The binder in this run covered a patch of its target where two strands, several loops and parts of the neighbouring helices come together. The surface mixes aromatic side chains with positively charged arginines. It belongs to a PX domain-containing protein from Gnathostomata, the jawed vertebrates.

The target sequence: MFPNNLDIEEFITIRVQDPRLQNEGTWTSYVDYKIFLHTNSKAFTAKTSCVRRRYREFAWLRKKLQKNAGLVPVPTLPGKLPFLVGSNEDFIERRRQGLQQFLEQTVQNMVLLSDSQLHLFLQSQLTLTEIEACVQGRRPYTAAEAILNYAMSNQGWAQEEIPSS

The starting design, an 86-residue minibinder: EDIKKLQEDMKKMMEKYGEKLLGIDGKKFVKLKPDSKEYYEALLEIRKKVLEKDVSTIVDDGEYLAHQRMKKVANILIKDYEEKNS

This is the structural model for those sequences.
Amino acid sequence: MFPNNLDIEEFITIRVQDPRLQNEGTWTSYVDYKIFLHTNSKAFTAKTSCVRRRYREFAWLRKKLQKNAGLVPVPTLPGKLPFLVGSNEDFIERRRQGLQQFLEQTVQNMVLLSDSQLHLFLQSQLTLTEIEACVQGRRPYTAAEAILNYAMSNQGWAQEEIPSS
Amino acid sequence: EDIKKLQEDMKKMMEKYGEKLLGIDGKKFVKLKPDSKEYYEALLEIRKKVLEKDVSTIVDDGEYLAHQRMKKVANILIKDYEEKNS
């Protein structure tokens, strides 16, 4: 029995944007990126979310996805770009583009989309260690509960971070 | 810049990244007294290794930024020692 075709066409909009150089001028400097996600897909717990992640965290995610993917190829991360790396800003922008391509390709793959670690990475502010504990059942909450709690407390960053003064 | 702050930054960067980025034992470096000849010689070795490093092999953003800062700080600290001792 086919349901009536009142369903809206599914979409997933995911963007890696707003790179920020954190701790500028110190030896602990690093870059993180805002991951914006807006979707009507039932695969996602929250319809809108914003989280900040750094490259090292994306590398962790890819490794986890690869462990669980069996024979399914996992998209590559941006790596070395020696030809074009001439300044910090070139490095950051090239990296941003590659991270966005990685996420766009990842969310199009139904096998990868079934991984709870991907969802916690995209829609929660849990640290990587907390994500691991959650999916292993070592936390007093489920992945969906963590995502909903974050979405409710911060409105998922569906609204932009800051208007100027 | 404040020389004491740069000395502390180099100490922390060498302890965290010295082995991985430069092949230098950072724990030995942090024990050197900044006014010693041994410290100066270590800075010369750090600068040499930093300049030899193929930065295209560095994937992590924190490591890349630290490598660039090591180059800058090493040059400043070397110059400071040489001015004080010539």

Every structure and outcome here is a model's prediction, and none was measured in a lab.

At the outset, the binder's first helix lay against the target's Trp27. A binder loop carrying Val59 and Asp60 met the target's Tyr55, Arg54, Arg56 and Arg95, and the fourth helix reached from the strands across to Asn88 and Phe91. Each step mutated the working design, meaning the best one so far, and was compared with it.

The first step changed the binder's Lys12 to Tyr and Gln68 to Lys, and the pair came out far behind in the prediction. Lys12 had rested on the target's Trp27, while Gln68 had only grazed Asn88. The model could not place the variant with confidence, so there were no new contacts to interpret and no way to divide the blame.

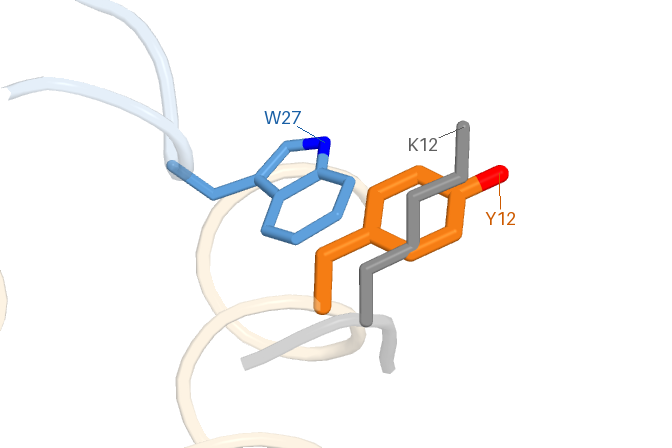
Lys12 to Tyr beside the target's Trp27, with the old side chain in gray, the new one in orange and target residues in blue. Each close-up shows one of several predicted models, with close polar atoms joined by dashes; the description keeps to bonds found in a majority of the models.

Lys12 to Gln, made alone, left computed binding about level. Glutamine leaned on the target's Trp27 just as lysine had, which suggests that this contact did not need a positive charge. The starting sequence remained the working design.

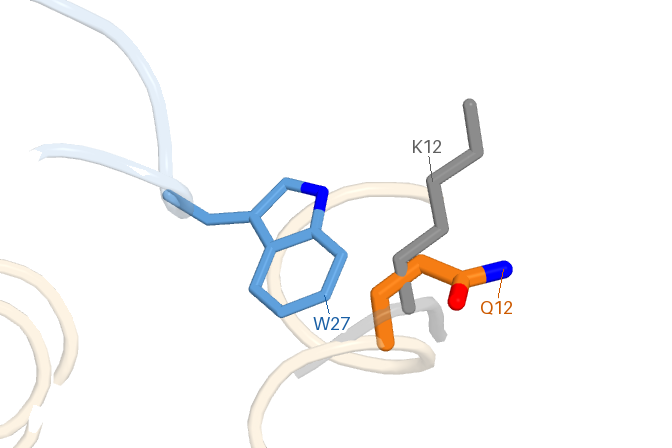
Lys12 to Gln next to the target's Trp27.

With Leu65 to Phe, in the fourth helix, the binder was predicted to bind more tightly. Leucine had touched the target's Leu21, Ser29 and Tyr30. Phenylalanine kept all three and reached Val31 and Asn88 as well, probably because its broad ring filled the space more completely. Elsewhere, the binder's Tyr17 gained packing on Trp27 and a hydrogen bond to Arg56, and Asp60 settled against Arg56. Phe65 joined the working design.

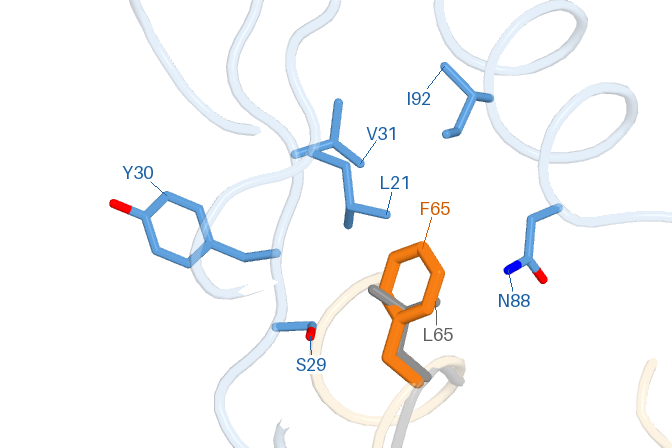
Leu65 to Phe among the target's Leu21, Ser29, Tyr30, Val31, Asn88 and Ile92.

Computed binding went down when Asp9, in the first helix, was changed to Asn. The two side chains are nearly the same shape and both lay against the target's Trp27, but the binder's Tyr17 lost its contact with that ring. Removing the charge may have subtly altered how the helix sat, though the contacts do not show how. Asp9 stayed.

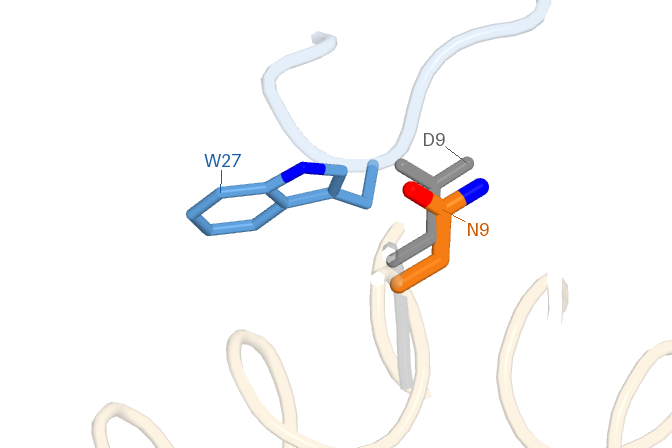
Asp9 to Asn beside the target's Trp27.

Next came two loop mutations, Ser56 to Thr and Asp60 to Leu, which together fell far behind in the prediction. The binder's Ser56 had only brushed the target's Lys80 and Leu81, whereas Asp60 had packed against Arg56 and formed a salt bridge with it. No reliable bound arrangement emerged. Replacing an acid with a greasy side chain beside an arginine is the likelier cause, but neither mutation was tested alone.

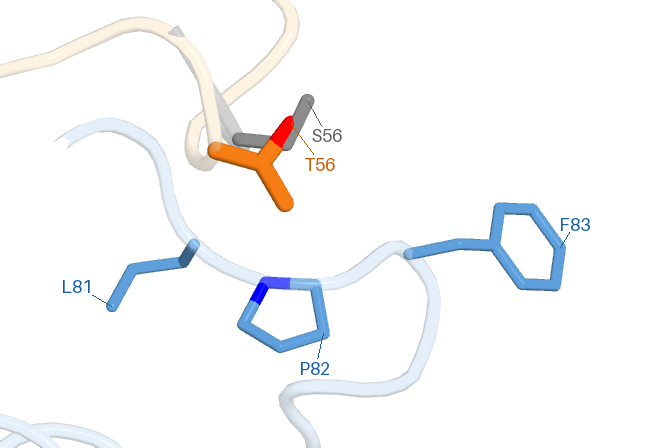
Ser56 to Thr, overlaid on the earlier design's pose, near the target's Leu81, Pro82 and Phe83.

Asp61 to Tyr, combined with Tyr64 to Leu, was predicted to bind far more weakly. In the working design, Asp61 touched the target's Tyr30 and Phe91, hydrogen-bonded to the backbone of Val31 and made a salt bridge with Arg54. Tyr64 lay against Asn88 and Phe91, with a hydrogen bond to the former. The model found no convincing placement for the variant. A bulky tyrosine would plausibly struggle to replace a small acid in such close quarters, although this step could not separate the two mutations.

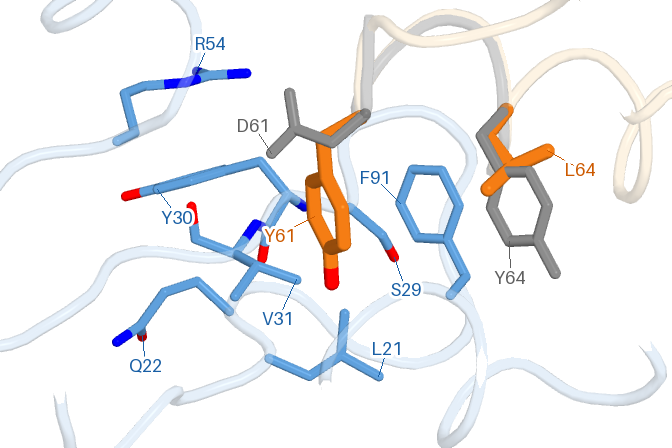
Asp61 to Tyr and Tyr64 to Leu, overlaid on the earlier design's pose, with the target's Leu21, Gln22, Ser29, Tyr30, Val31, Arg54 and Phe91.

Leu32 to Ala and Gly62 to Glu together raised computed binding. The binder's position 32, in a loop, made no lasting contact with the target before or after. At position 62, glycine had scarcely reached the target's Ser29, Arg54 and Arg56. Glutamate packed against Thr28 and Arg56 and formed salt bridges with both arginines. An acid placed between two positive charges is the natural explanation, though an indirect effect of Ala32 cannot be excluded. Both mutations were carried forward.

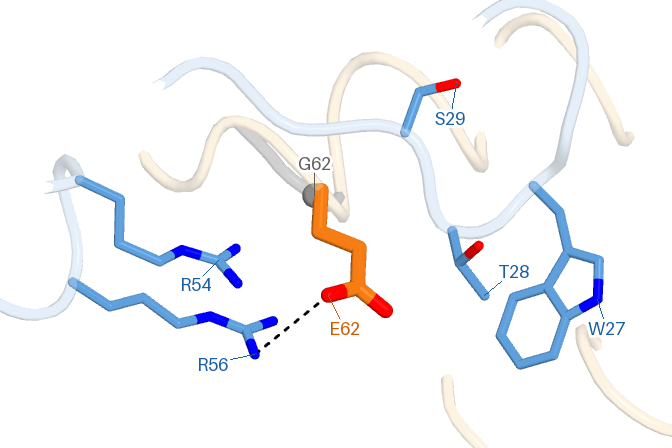
Gly62 to Glu with the target's Trp27, Thr28, Ser29, Arg54 and Arg56.

Changing Lys12 to Met made no appreciable difference to the prediction. Methionine lay on the target's Trp27 as lysine and glutamine had, so a flexible, unbranched side chain seemed sufficient here, whether charged, polar or nonpolar. The working design kept its lysine.

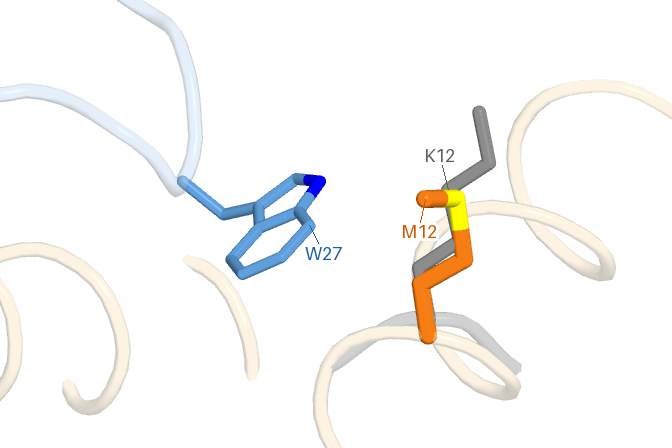
Lys12 to Met against the target's Trp27.

After Asp9 to Ser and Glu62 to Asp, computed binding dropped sharply. Serine hardly reached the target's Trp27. Aspartate, one carbon shorter than glutamate, kept the salt bridge to Arg56 but lost the one to Arg54, along with the packing on Thr28 and Arg56. The binder's Phe65 picked up a contact with Phe91, but Tyr17 lost its hydrogen bond to Arg56, and the binder's loop let go of Gly79 and the backbone of Leu81. Both new side chains appeared too short for their jobs, and either could have contributed.

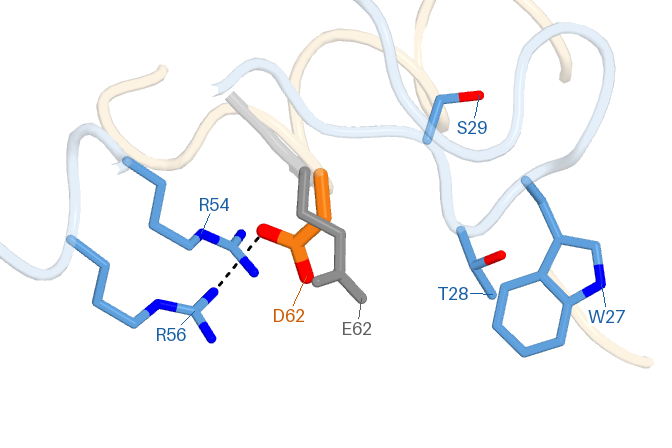
Glu62 to Asp with the target's Trp27, Thr28, Ser29, Arg54 and Arg56.

The variant carrying Tyr17 to Phe and Ala42 to Lys came out behind in the prediction. Without its hydroxyl, the binder's residue 17 could no longer hydrogen-bond to the target's Arg56, and it packed on Trp27 instead. Asp60 also stopped packing against Arg56. Position 42, in the third helix, had no consistent target contact in either form, so the missing hydroxyl is the more direct suspect. Neither mutation was kept.

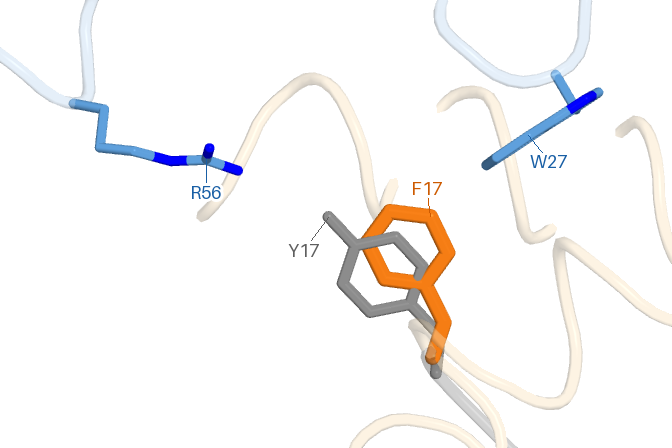
Tyr17 to Phe near the target's Trp27 and Arg56.

Predicted binding was far weaker with Tyr64 to Phe and Gln68 to Trp. Both original residues had been hydrogen-bonded to the target's Asn88, and Tyr64 also touched Phe91. The mutations removed the two groups that made those bonds and added a very large ring, which may have crowded the site. That remains a guess, since the model could not settle on a bound position.

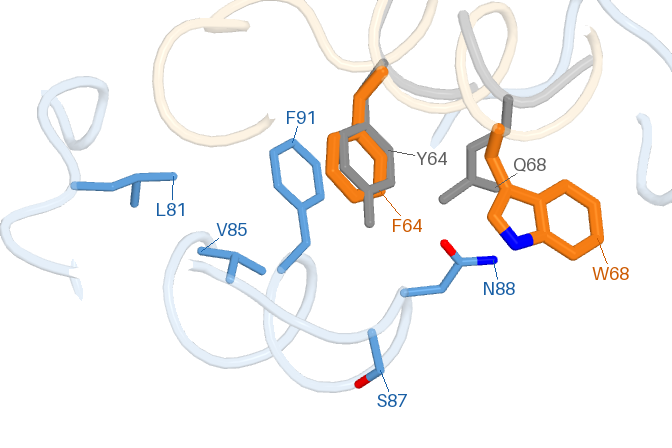
Tyr64 to Phe and Gln68 to Trp with the target's Leu81, Val85, Ser87, Asn88 and Phe91.

Ser56 to Asp, paired with Arg69 to Asn, also landed far behind in the prediction. Serine had packed on the target's Leu81 and shared a backbone hydrogen bond with it. Aspartate touched Leu81 and Pro82 and hydrogen-bonded to the backbone of Phe83 and Leu84. Meanwhile, Arg69 had lain against Trp27, which the shorter asparagine only skimmed, and the binder's Tyr64 and Gln68 both lost their bonds to Asn88. The new loop contacts may have come at the expense of the fourth helix, or that helix may have needed the long arginine.

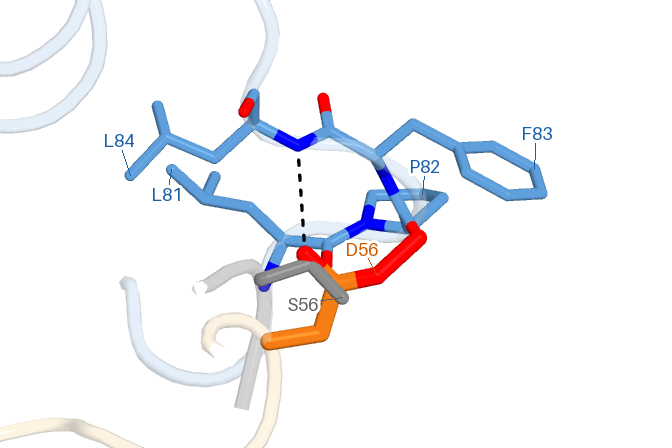
Ser56 to Asp beside the target's Leu81, Pro82, Phe83 and Leu84.

The step that combined Lys16 to Val with Tyr64 to Leu came out ahead in the prediction. Lys16 had packed on the target's Trp27, but its positive charge sat close to Arg56. Valine preserved the packing and presumably relieved the repulsion. Leu64 kept the contact with Phe91 while giving up the hydrogen bond to Asn88. The binder also lost the Ser56 backbone bond to Leu81 and the Asp61 salt bridge to Arg54, evidently at an acceptable cost.

The gain cannot be assigned to either mutation alone, and both entered the working design. Leucine's acceptance at position 64 did, however, point to Asp61 to Tyr as the likely problem when those two were paired earlier.

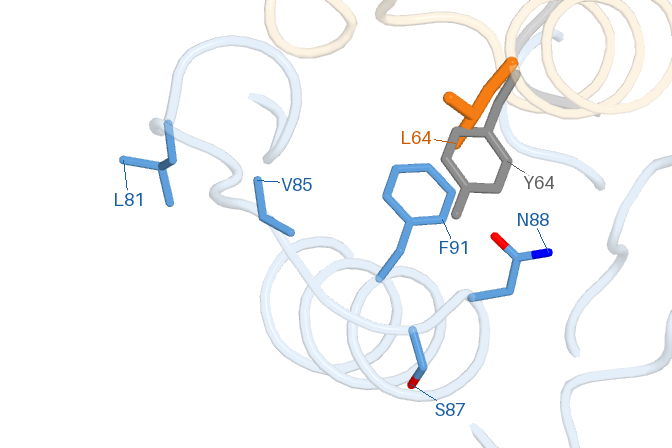
Tyr64 to Leu with the target's Leu81, Val85, Ser87, Asn88 and Phe91.

Phe65 to Tyr added a single hydroxyl, and computed binding fell steeply. The ring still touched the target's Leu21, Ser29 and Tyr30 but no longer reached Val31 or Asn88, and the binder's Asp61 came away from Phe91. The site seems to suit a nonpolar side chain, with leucine a little small and tyrosine's polar tip hard to accommodate. Phe65 was retained.

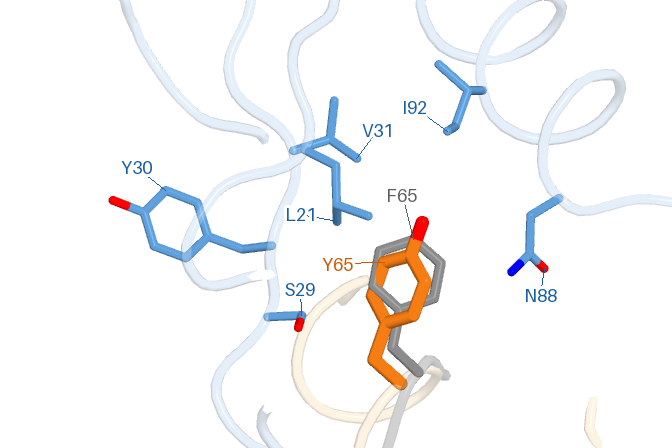
Phe65 to Tyr among the target's Leu21, Ser29, Tyr30, Val31, Asn88 and Ile92.

Making Asp61 to Gln and Gln68 to Ser put the variant far behind in the prediction. Asp61 had been tucked against the target's Tyr30 and Phe91 while bonding to the Val31 backbone, and Gln68 had hydrogen-bonded to Asn88. Glutamine is longer than aspartate and uncharged, and serine may be too short to reach Asn88. With no trustworthy model of the complex, either explanation remained possible.

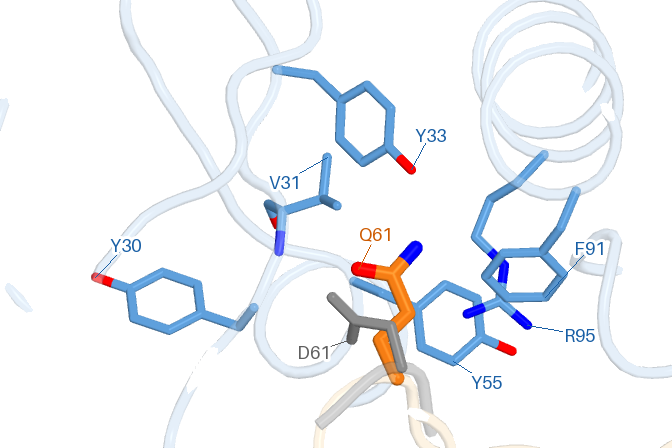
Asp61 to Gln, overlaid on the earlier design's pose, with the target's Tyr30, Val31, Tyr33, Tyr55, Phe91 and Arg95.

With Val16 to Ile and Tyr17 to Leu, the binder was predicted to bind more weakly. Isoleucine sat on the target's Trp27 much as valine had. Leu17, however, held no stable contact, whereas tyrosine had both touched Trp27 and hydrogen-bonded to Arg56. The binder's Asp60 and Glu62 lost their packing on Arg56 too. Together with the earlier phenylalanine variant, this suggests that Tyr17 helped hold the arginine against the binder's acids. The pair was dropped.

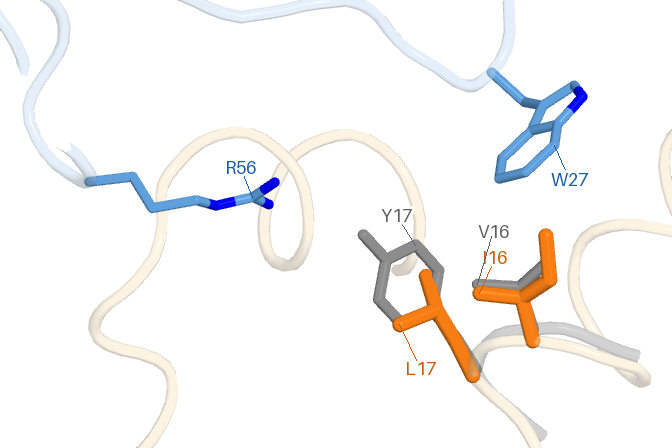
Val16 to Ile and Tyr17 to Leu near the target's Trp27 and Arg56.

Leu64 to Glu sent computed binding a long way down. Glutamate traded the packing on the target's Phe91 for a salt bridge with Lys80, and the binder shifted on the surface. Asp61 lost touch with Phe91, and Glu62 no longer packed against Arg56. Tyrosine and leucine had both offered Phe91 a hydrophobic surface, and a new charge pair was apparently a poor substitute.

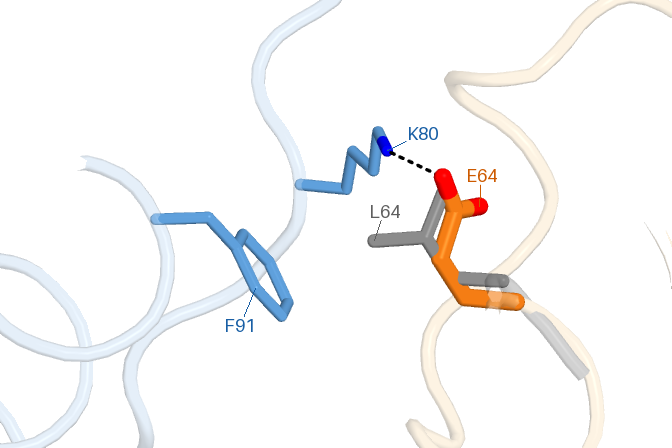
Leu64 to Glu with the target's Lys80 and Phe91.

The best design overall was therefore the one carrying Lys16 to Val, Leu32 to Ala, Gly62 to Glu, Tyr64 to Leu and Leu65 to Phe. It came out far ahead of the start in the prediction, and its interface was modelled with confidence.

The final sequence: EDIKKLQEDMKKMMEVYGEKLLGIDGKKFVKAKPDSKEYYEALLEIRKKVLEKDVSTIVDDEELFAHQRMKKVANILIKDYEEKNS

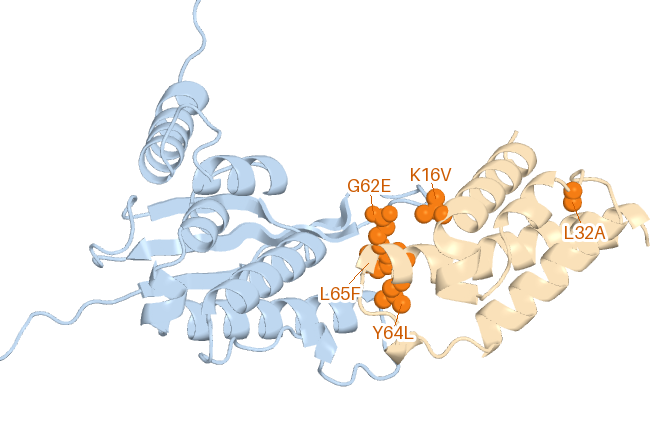
The final complex, with the target in pale blue, the binder in pale orange and the side chains that differ from the start as orange spheres.

For this target, the predictions favor a binder that surrounds Trp27, here using Asp9, Lys12, Met13, Val16, Tyr17 and Arg69. Position 12 accepted lysine, glutamine or methionine, while position 9 did best as aspartate. Around the target's Arg54 and Arg56, they favor acids with enough reach, Asp60 and Glu62, supported by the hydroxyl of Tyr17 and an uncharged residue at 16. Across the strands and the helix bearing Asn88 and Phe91, they favor phenylalanine at 65 and a hydrophobic side chain at 64. The binder's Asp61 and Gln68 supplied hydrogen bonds to the Val31 backbone and Asn88, and Val59, never varied, sat against Tyr55 and Gly79 with a backbone bond to Arg95.

The clearest things to avoid, according to the predictions, are a hydroxyl on the ring at 65 and an acid at 64. Replacing Tyr17, Asp60, Asp61 or Gln68, or shortening Glu62 or Arg69, also went with weaker computed binding, though always alongside a second mutation.